# Interface mutations in a minibinder against a Nocardioides phosphodiesterase

Target, a Nocardioides phosphodiesterase (possibly a single domain): MPLLTAAVRGASSVGGAVLCGATRALAAVRPAAKPLHPQGRVLEACLYRHGVEPPLGVEFLDTVSTDEVVVRESRAIGLPRQLPDIHGLAIKMTNADGTTGDLLFATTGSGRLSRFVLTFSKSTYGRPLTTLLPYSTSAGPIVLGARAVGFSTVELRCSVGDGEWRHFADLRLSETVGADQDISFDPVRNQLPGLEQYGWVTRLRAPAYEEARESRSE

Starting 65-residue minibinder: MKLFKEYLSETKDPELKEFKKIRYKAFKKSYKKYEKPFLKYFGDYSSEKVLSYIFEKAFSFFLGN

This is the structural model for those sequences.
């Protein structure tokens, strides 16, 4: 069973599936690295923002609104379903000005420090989720959180830095729209009103192998 | 915490290496809960190599989307 850590280093370049079991061991064949296929599903949902109370001076968090949104639940690493993974929850919405807003959560802790740390979970909602990194706002650094509170209801909350969580919205999930399709989320380009990316966050979100310079057409 | 303070100081870019180092240590604690099944899935590679790979994939995925 040695073989599979060719996948550890080169999983992004993995060329094939590894079959497990005694049959491969008997054949003494060097199996291909284990495939990693990030998987997800796309859902329709409604976002019910009741606004944070008292208001923070941050438009997205202070606004009372009901929005139809698109949600993607995903496994970030793409490990088999029998294994835990880092789970993602992404929300795509249309802002009041007609622009697109994207919000990305990952499974983390929810404590003062642990909200900034990726954590394994067996399911999307098996552990709390946060935006991992803070937003720049008029109220200072804000991190958002998410947690399931019912069968199809996800509670959205916000915190100034490592402060207390404050509930501002409920996300009601409905039926699955389709399989994991070419829906992309870009929280750097598709910002929510009053929630900006810190410059250092933008730098961290650049593709790992892409040069520091942006595409010339952008 | 150093990492949190770096989030608050938008006038300084944290070294990507130092930023990852702090998160890697905490991530490792979560990984240890599942170390045995991870090693079984990935074969006879060292736990450190498996952890490093999984961390890089998870971190890049979150930052890349």
């Amino acid at each position: 069973m040695p073989l599979l850590t060719a996948a550890v280093r080169g999983a992004s370049s993995v060329g094939g599936a590894v079959l497990c079991g005694a049959t491969r061991a008997l054949a003494a064949v060097r199996p291909a690295a284990k495939p990693l296929h990030p998987q997800g599903r796309v859902l329709e949902a409604c976002l019910y923002r009741h606004g944070v109370e008292p208001p923070l001076g941050v438009e997205f968090l202070d606004t009372v609104s009901t929005d139809e949104v698109v949600v993607r639940e995903s496994r970030a690493i793409g490990l088999p379903r029998q294994l835990p993974d880092i789970h993602g929850l992404a929300i795509k919405m249309t802002n009041a000005d007609g622009t697109t807003g994207d919000l990305l959560f990952a499974t983390t802790g929810s404590g003062r420090l642990s909200r900034f740390v990726l954590t394994f979970s067996k399911s999307t909602y098996g552990r709390p989720l946060t935006t991992l990194l803070p937003y720049s706002t008029s109220a200072g650094p804000i991190v958002l959180g998410a947690r399931a509170v019912g069968f199809s209801t996800v509670e959205l909350r916000c915190s100034v830095g490592d402060g207390e969580w404050r509930h501002f919205a409920d996300l009601r999930l409905s039926e699955t729209v389709g399989a994991d399709q070419d829906i992309s989320f870009d929280p750097v380009r598709n910002q929510l009103p009053g929630l900006e990316q810190y410059g250092w966050v933008t730098r961290l979100r650049a593709p790992a192998y892409e040069e520091a310079r942006e595409s010339r057409s952008e | 915490m150093k990492l949190f303070k770096e989030y608050l100081s938008e006038t300084k870019d944290p070294e990507l290496k130092e930023f990852k180092k702090i998160r890697y240590k905490a991530f490792k604690k979560s990984y240890k809960k599942y170390e045995k099944p991870f090693l079984k899935y990935f074969g006879d590679y060292s736990s450190e190599k498996v952890l490093s790979y999984i961390f890089e994939k998870a971190f890049s995925f979150f930052l890349g989307n």

The target site was largely hydrophobic. Binder helices 2 and 3 covered a patch formed by target loop residues Ile77, Leu79, Pro80, Leu83, Pro84, Ile86, Leu118 and Phe120. The binder also reached a helical region of the target bearing Trp200, Arg203, Leu204 and Arg205.

All structures and effects on binding were computed rather than measured. Each mutant was compared with its parent sequence, the best design up to that point. The modelled pose moved in every mutant, so the explanations are inferences.

## Glu10 to Val

Glu10 to Val, in helix 1, was predicted to be about neutral for binding and was not kept. Both residues only grazed target Trp200, so the more hydrophobic valine apparently had little to pack against.

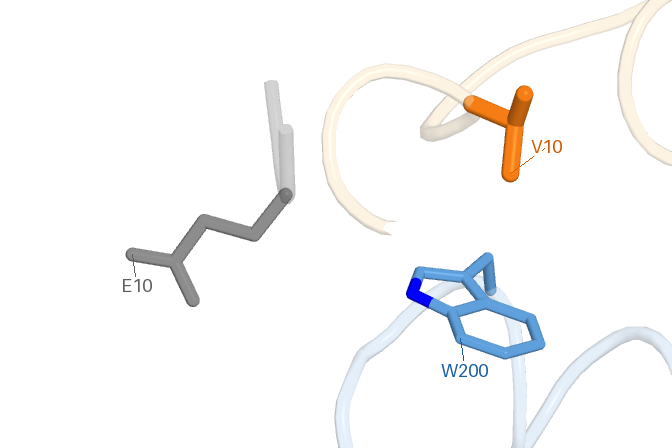
Glu10 to Val beside target Trp200, with the old side chain gray, the new one orange and the target blue. The close-ups each come from a single predicted structure, whose polar contacts are dashed; some don't hold up in repeat predictions, and the text doesn't count them.

## Tyr41 to Arg

The model indicated that Tyr41 to Arg, in helix 2, weakened the interface, and tyrosine was retained. Its ring had rested against target Lys34, Leu79, Pro80 and Leu83, whereas arginine kept only Pro80. A flexible, charged side chain probably covered this mostly nonpolar surface less well.

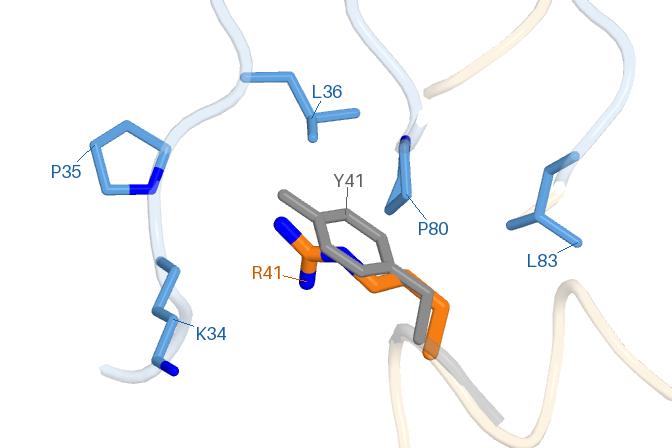
Tyr41 to Arg, with target Lys34, Pro80 and Leu83.

## Arg23 to Val and Phe62 to Gln

Arg23 to Val (helix 2) with Phe62 to Gln (helix 3) roughly matched the parent sequence in predicted binding, and neither was adopted. Position 23 made only marginal contact either way. Phe62 had contacted target Leu104, Phe105, Ala106, Thr131 and Leu132. Glutamine stayed against Leu132 and hydrogen-bonded to the backbone of Leu104 and Thr131, possibly offsetting the lost aromatic packing.

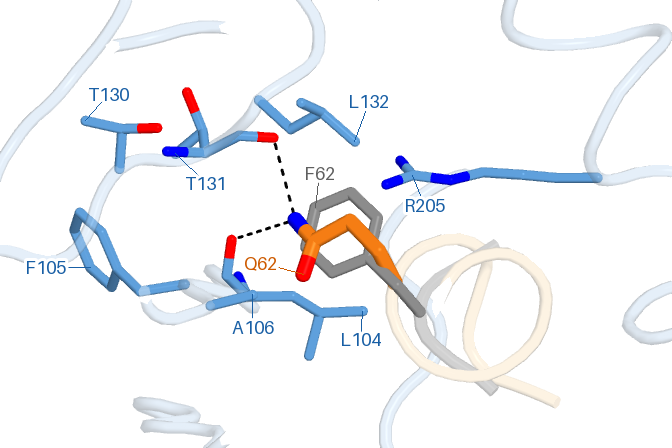
Phe62 to Gln, with target Leu104, Thr131, Leu132 and Arg205.

## Phe27 to Met and Ala58 to Met

Together, Phe27 to Met (helix 2) and Ala58 to Met (helix 3) pushed predicted binding downward and were discarded. Position 27 lost target Ile86 and Leu118, keeping Phe120, while position 58 kept Ile86 and exchanged Ile77 for Leu118. The binder took a different pose, which could reflect the missing ring, the added bulk at position 58, or both.

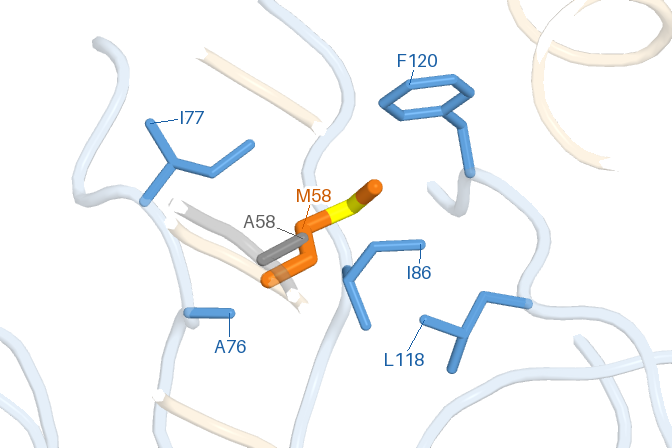
Ala58 to Met, with target Ile77, Ile86, Leu118 and Phe120.

## Asp13 to Trp and Ala26 to Asp

Swapped into the parent sequence, Asp13 to Trp and Ala26 to Asp boosted predicted binding, and both were carried forward. In the loop before helix 2, tryptophan packed against target Trp200, which aspartate had scarcely reached. Position 26, in helix 2, contacted target Val117 before and after. The added aromatic packing may have helped, but the two effects were not separated.

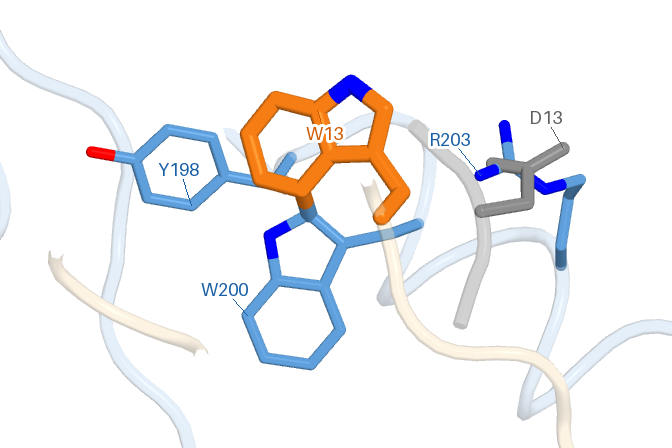
Asp13 to Trp, with target Tyr198, Trp200 and Arg203.

## Ile54 to Leu

With Ile54 changed to Leu in helix 3, binding was expected to improve, and this mutant became the parent sequence. Leucine preserved the contacts with target Ile77 and Phe120 and added Leu79. Branching farther from the backbone probably suited this hydrophobic patch, and leucine also generally favors helices.

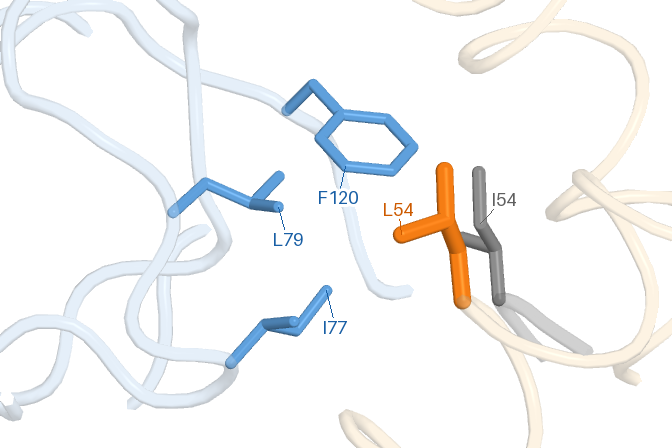
Ile54 to Leu, with target Ile77, Leu79 and Phe120.

## Asp44 to Gly

Asp44 to Gly was predicted to be roughly neutral relative to the parent sequence and was not kept. Neither residue, in the loop between helices 2 and 3, made a lasting contact with the target.

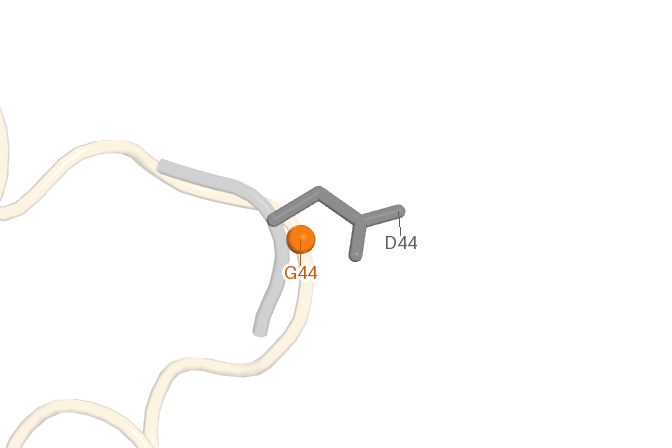
Asp44 to Gly, with no target residue near enough to draw.

## Ser52 to Thr

In the model, Ser52 to Thr in helix 3 left the interface about as strong as before, and serine stayed. Serine had only brushed target Ser13 and threonine made no stable contact, suggesting that little depended on this position.

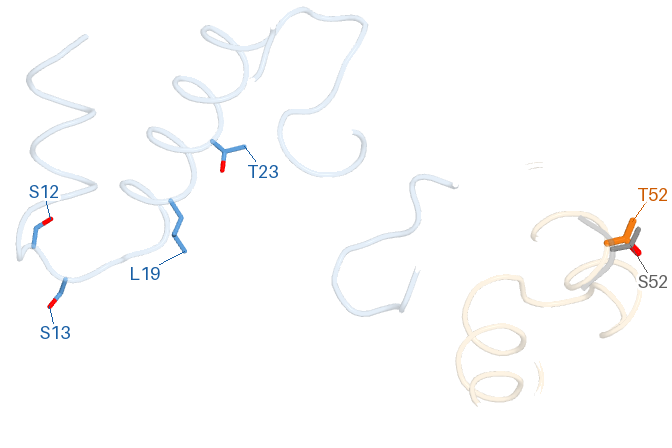
Ser52 to Thr, with target Ser12, Ser13, Leu19 and Thr23.

## Ser30 to Asp

Ser30 to Asp, in helix 2, stood about level with the parent sequence in predicted binding and was not adopted. Both residues lay against target Thr119 and hydrogen-bonded to the backbone of Phe120. Either small polar side chain seemed able to fill this role.

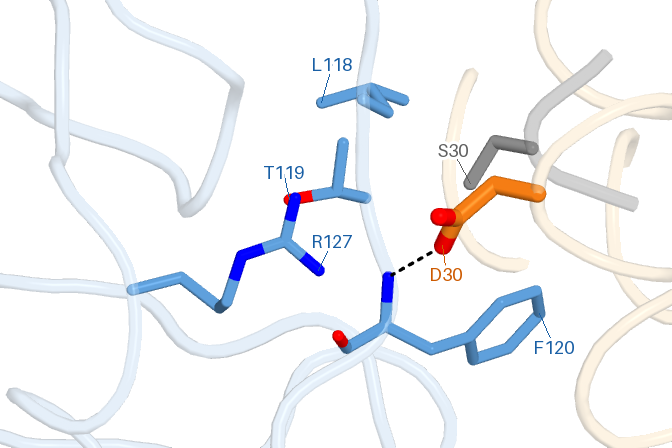
Ser30 to Asp, with target Thr119, Phe120 and Arg127.

## Phe59 to Ile, Phe62 to Ala and Asn65 to Gln

Phe59 to Ile, Phe62 to Ala and Asn65 to Gln together moved predicted binding upward, and all were carried forward. In helix 3, position 59 remained in glancing contact with target Leu118. Phe62, which by now packed only against target Ala106, gave way to an alanine that met Leu118.

At the C terminus, asparagine had made no persistent contact. Glutamine hydrogen-bonded to the backbone of target Leu204 and Arg205 and lay against Arg205 and Pro207. Its longer reach plausibly contributed, although no mutation was tested alone.

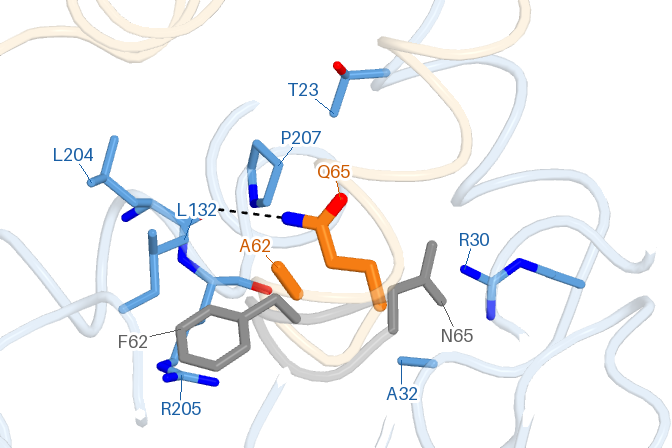
Phe62 to Ala and Asn65 to Gln, with target Leu132, Leu204, Arg205 and Pro207.

## Trp13 to Asn

Introduced into the parent sequence, Trp13 to Asn raised predicted binding and was retained. This loop position gave up packing against target Trp200 and Arg203 for a hydrogen bond to the Arg203 backbone, and binder Glu15 gained a salt bridge to the same arginine. These polar contacts apparently outweighed the lost packing, which included that of binder Tyr7 and Pro14 against target Trp200.

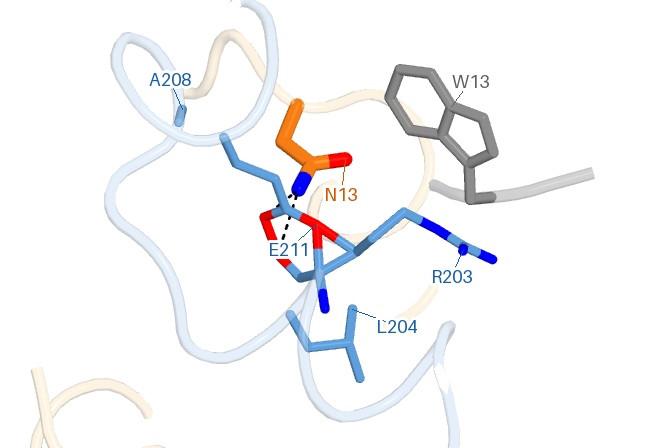
Trp13 to Asn, with target Arg203, Leu204, Ala208 and Glu211.

## Glu15 to Pro, Tyr41 to Phe and Ile59 to Leu

With Glu15 to Pro, Tyr41 to Phe and Ile59 to Leu combined, binding was expected to be compromised, and none was kept. Proline, in helix 2, removed the salt bridge to target Arg203, and binder Asn13 lost its hydrogen bond there. Leu59 only skimmed target Leu118, where isoleucine had packed. Phe41 kept target Pro80 and Leu83 and added Leu79, so the other two mutations were the likelier causes, though neither was isolated.

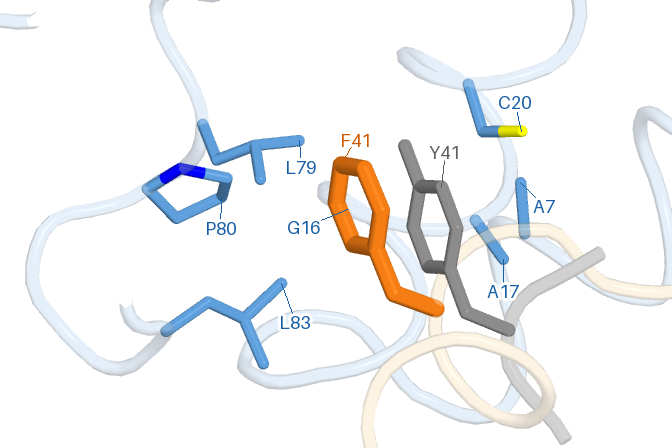
Tyr41 to Phe, with target Leu79, Pro80 and Leu83.

## Lys12 to Asp and Leu54 to Arg

Lys12 to Asp with Leu54 to Arg was predicted to be strongly detrimental to binding, and the parent sequence was unchanged. Loop position 12 had no stable target contact in either form. Arg54 still met target Ile77 and Leu79 but lost Phe120, and binder Phe27 lost target Leu118. Placing a charge within the hydrophobic patch was the most plausible cause.

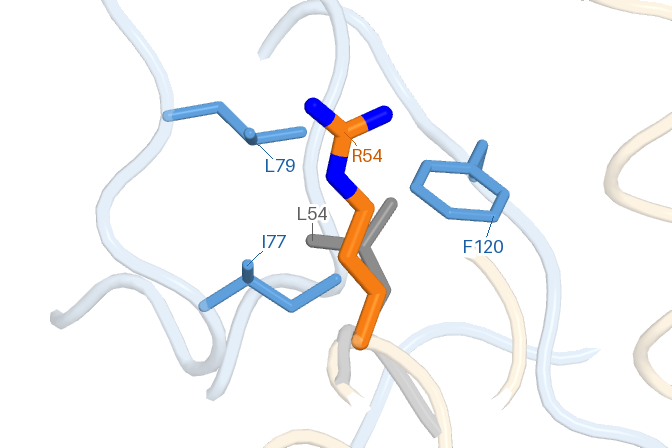
Leu54 to Arg, with target Ile77, Leu79 and Phe120.

## Asp26 to Met

According to the model, Asp26 to Met in helix 2 weakened the interface, so aspartate stayed. Methionine kept target Val117 and added Ser114, so the local contacts did not explain the decline. The hydrogen bond from binder Asn13 to target Arg203 disappeared as the pose shifted, which may have mattered more.

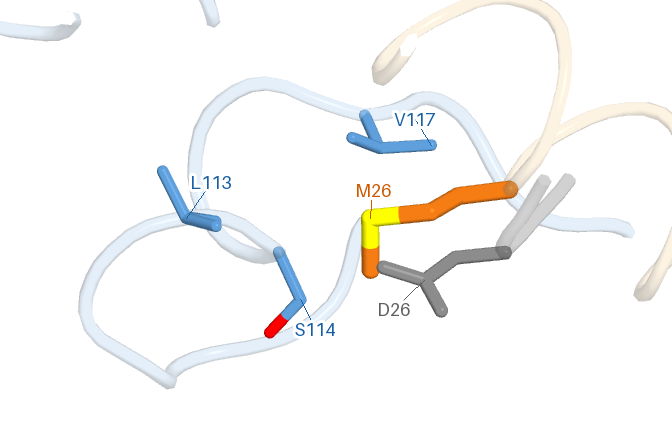
Asp26 to Met, with target Leu113, Ser114 and Val117.

## Phe61 to Ile

Phe61 to Ile, in helix 3, about equalled the parent sequence in computed binding and was not adopted. Isoleucine kept target Ala76 and traded Gly88 for Ile77, while binder Phe27 and Ala58 lost target Ile86. An aromatic ring did not appear essential here.

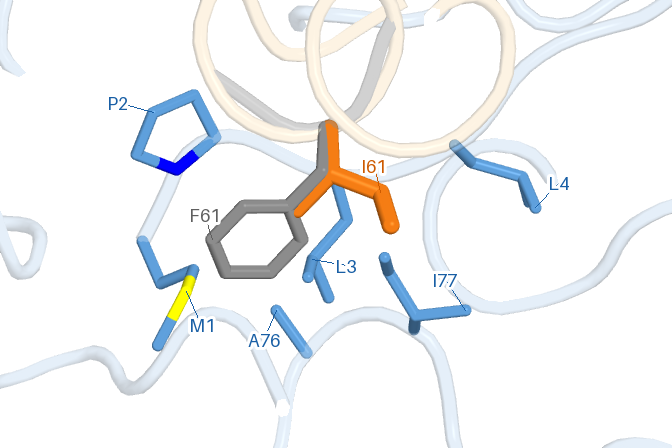
Phe61 to Ile, with target residues including Ala76 and Ile77.

## Phe38 to Tyr

Phe38 to Tyr, in helix 2, drove predicted binding down and was not kept. Tyrosine preserved the contacts with target Leu79, Leu83, Pro84 and Phe120 and added a hydrogen bond to the Pro84 backbone, but binder Leu54 lost target Leu79. The new bond may not have repaid the cost of burying a hydroxyl and disturbing nearby packing.

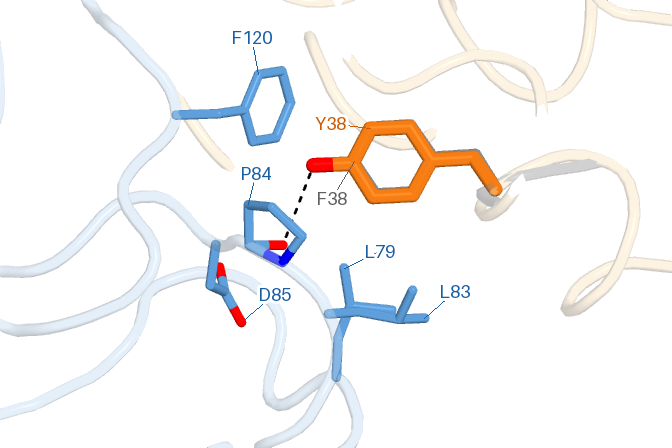
Phe38 to Tyr, with target Leu79, Leu83, Pro84 and Phe120.

## Final design

The best design was the mutant produced by Trp13 to Asn: MKLFKEYLSETKNPELKEFKKIRYKDFKKSYKKYEKPFLKYFGDYSSEKVLSYLFEKAISFALGQ

Relative to the start, it carried Asp13 to Asn, Ala26 to Asp, Ile54 to Leu, Phe59 to Ile, Phe62 to Ala and Asn65 to Gln. Its predicted binding was far better, and its interface was modelled with confidence.

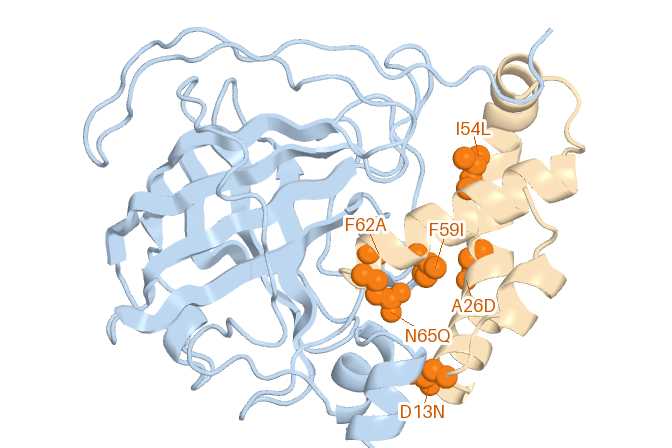
The final complex, with the target pale blue, the binder pale orange and side chains that differ from the start as orange spheres.

## What the target wants from a binder

The predictions favored a nonpolar core over the target's hydrophobic loops, with binder Phe27, Tyr34, Phe38 and Tyr41 on helix 2 and Leu54 and Ala58 on helix 3. Single mutations supported leucine over isoleucine at position 54, phenylalanine over tyrosine at 38 and tyrosine over arginine at 41. Position 61 accepted phenylalanine or isoleucine, and position 30 serine or aspartate.

Around that core, they favored polar contacts from binder Asn13 and Glu15 to target Arg203, and binder Asp26 beside target Val117. Binder Ile59 and Ala62 against target Leu118, with Gln65 bonded to the target Leu204 backbone, were supported only as a group.

The predictions argued against arginine at binder position 41, a hydroxyl at 38 and methionine at 26. Combined mutations also pointed away from arginine at 54, proline at 15 and paired methionines at 27 and 58. An added contact did not by itself signal better predicted binding, and had to be weighed against what was lost elsewhere.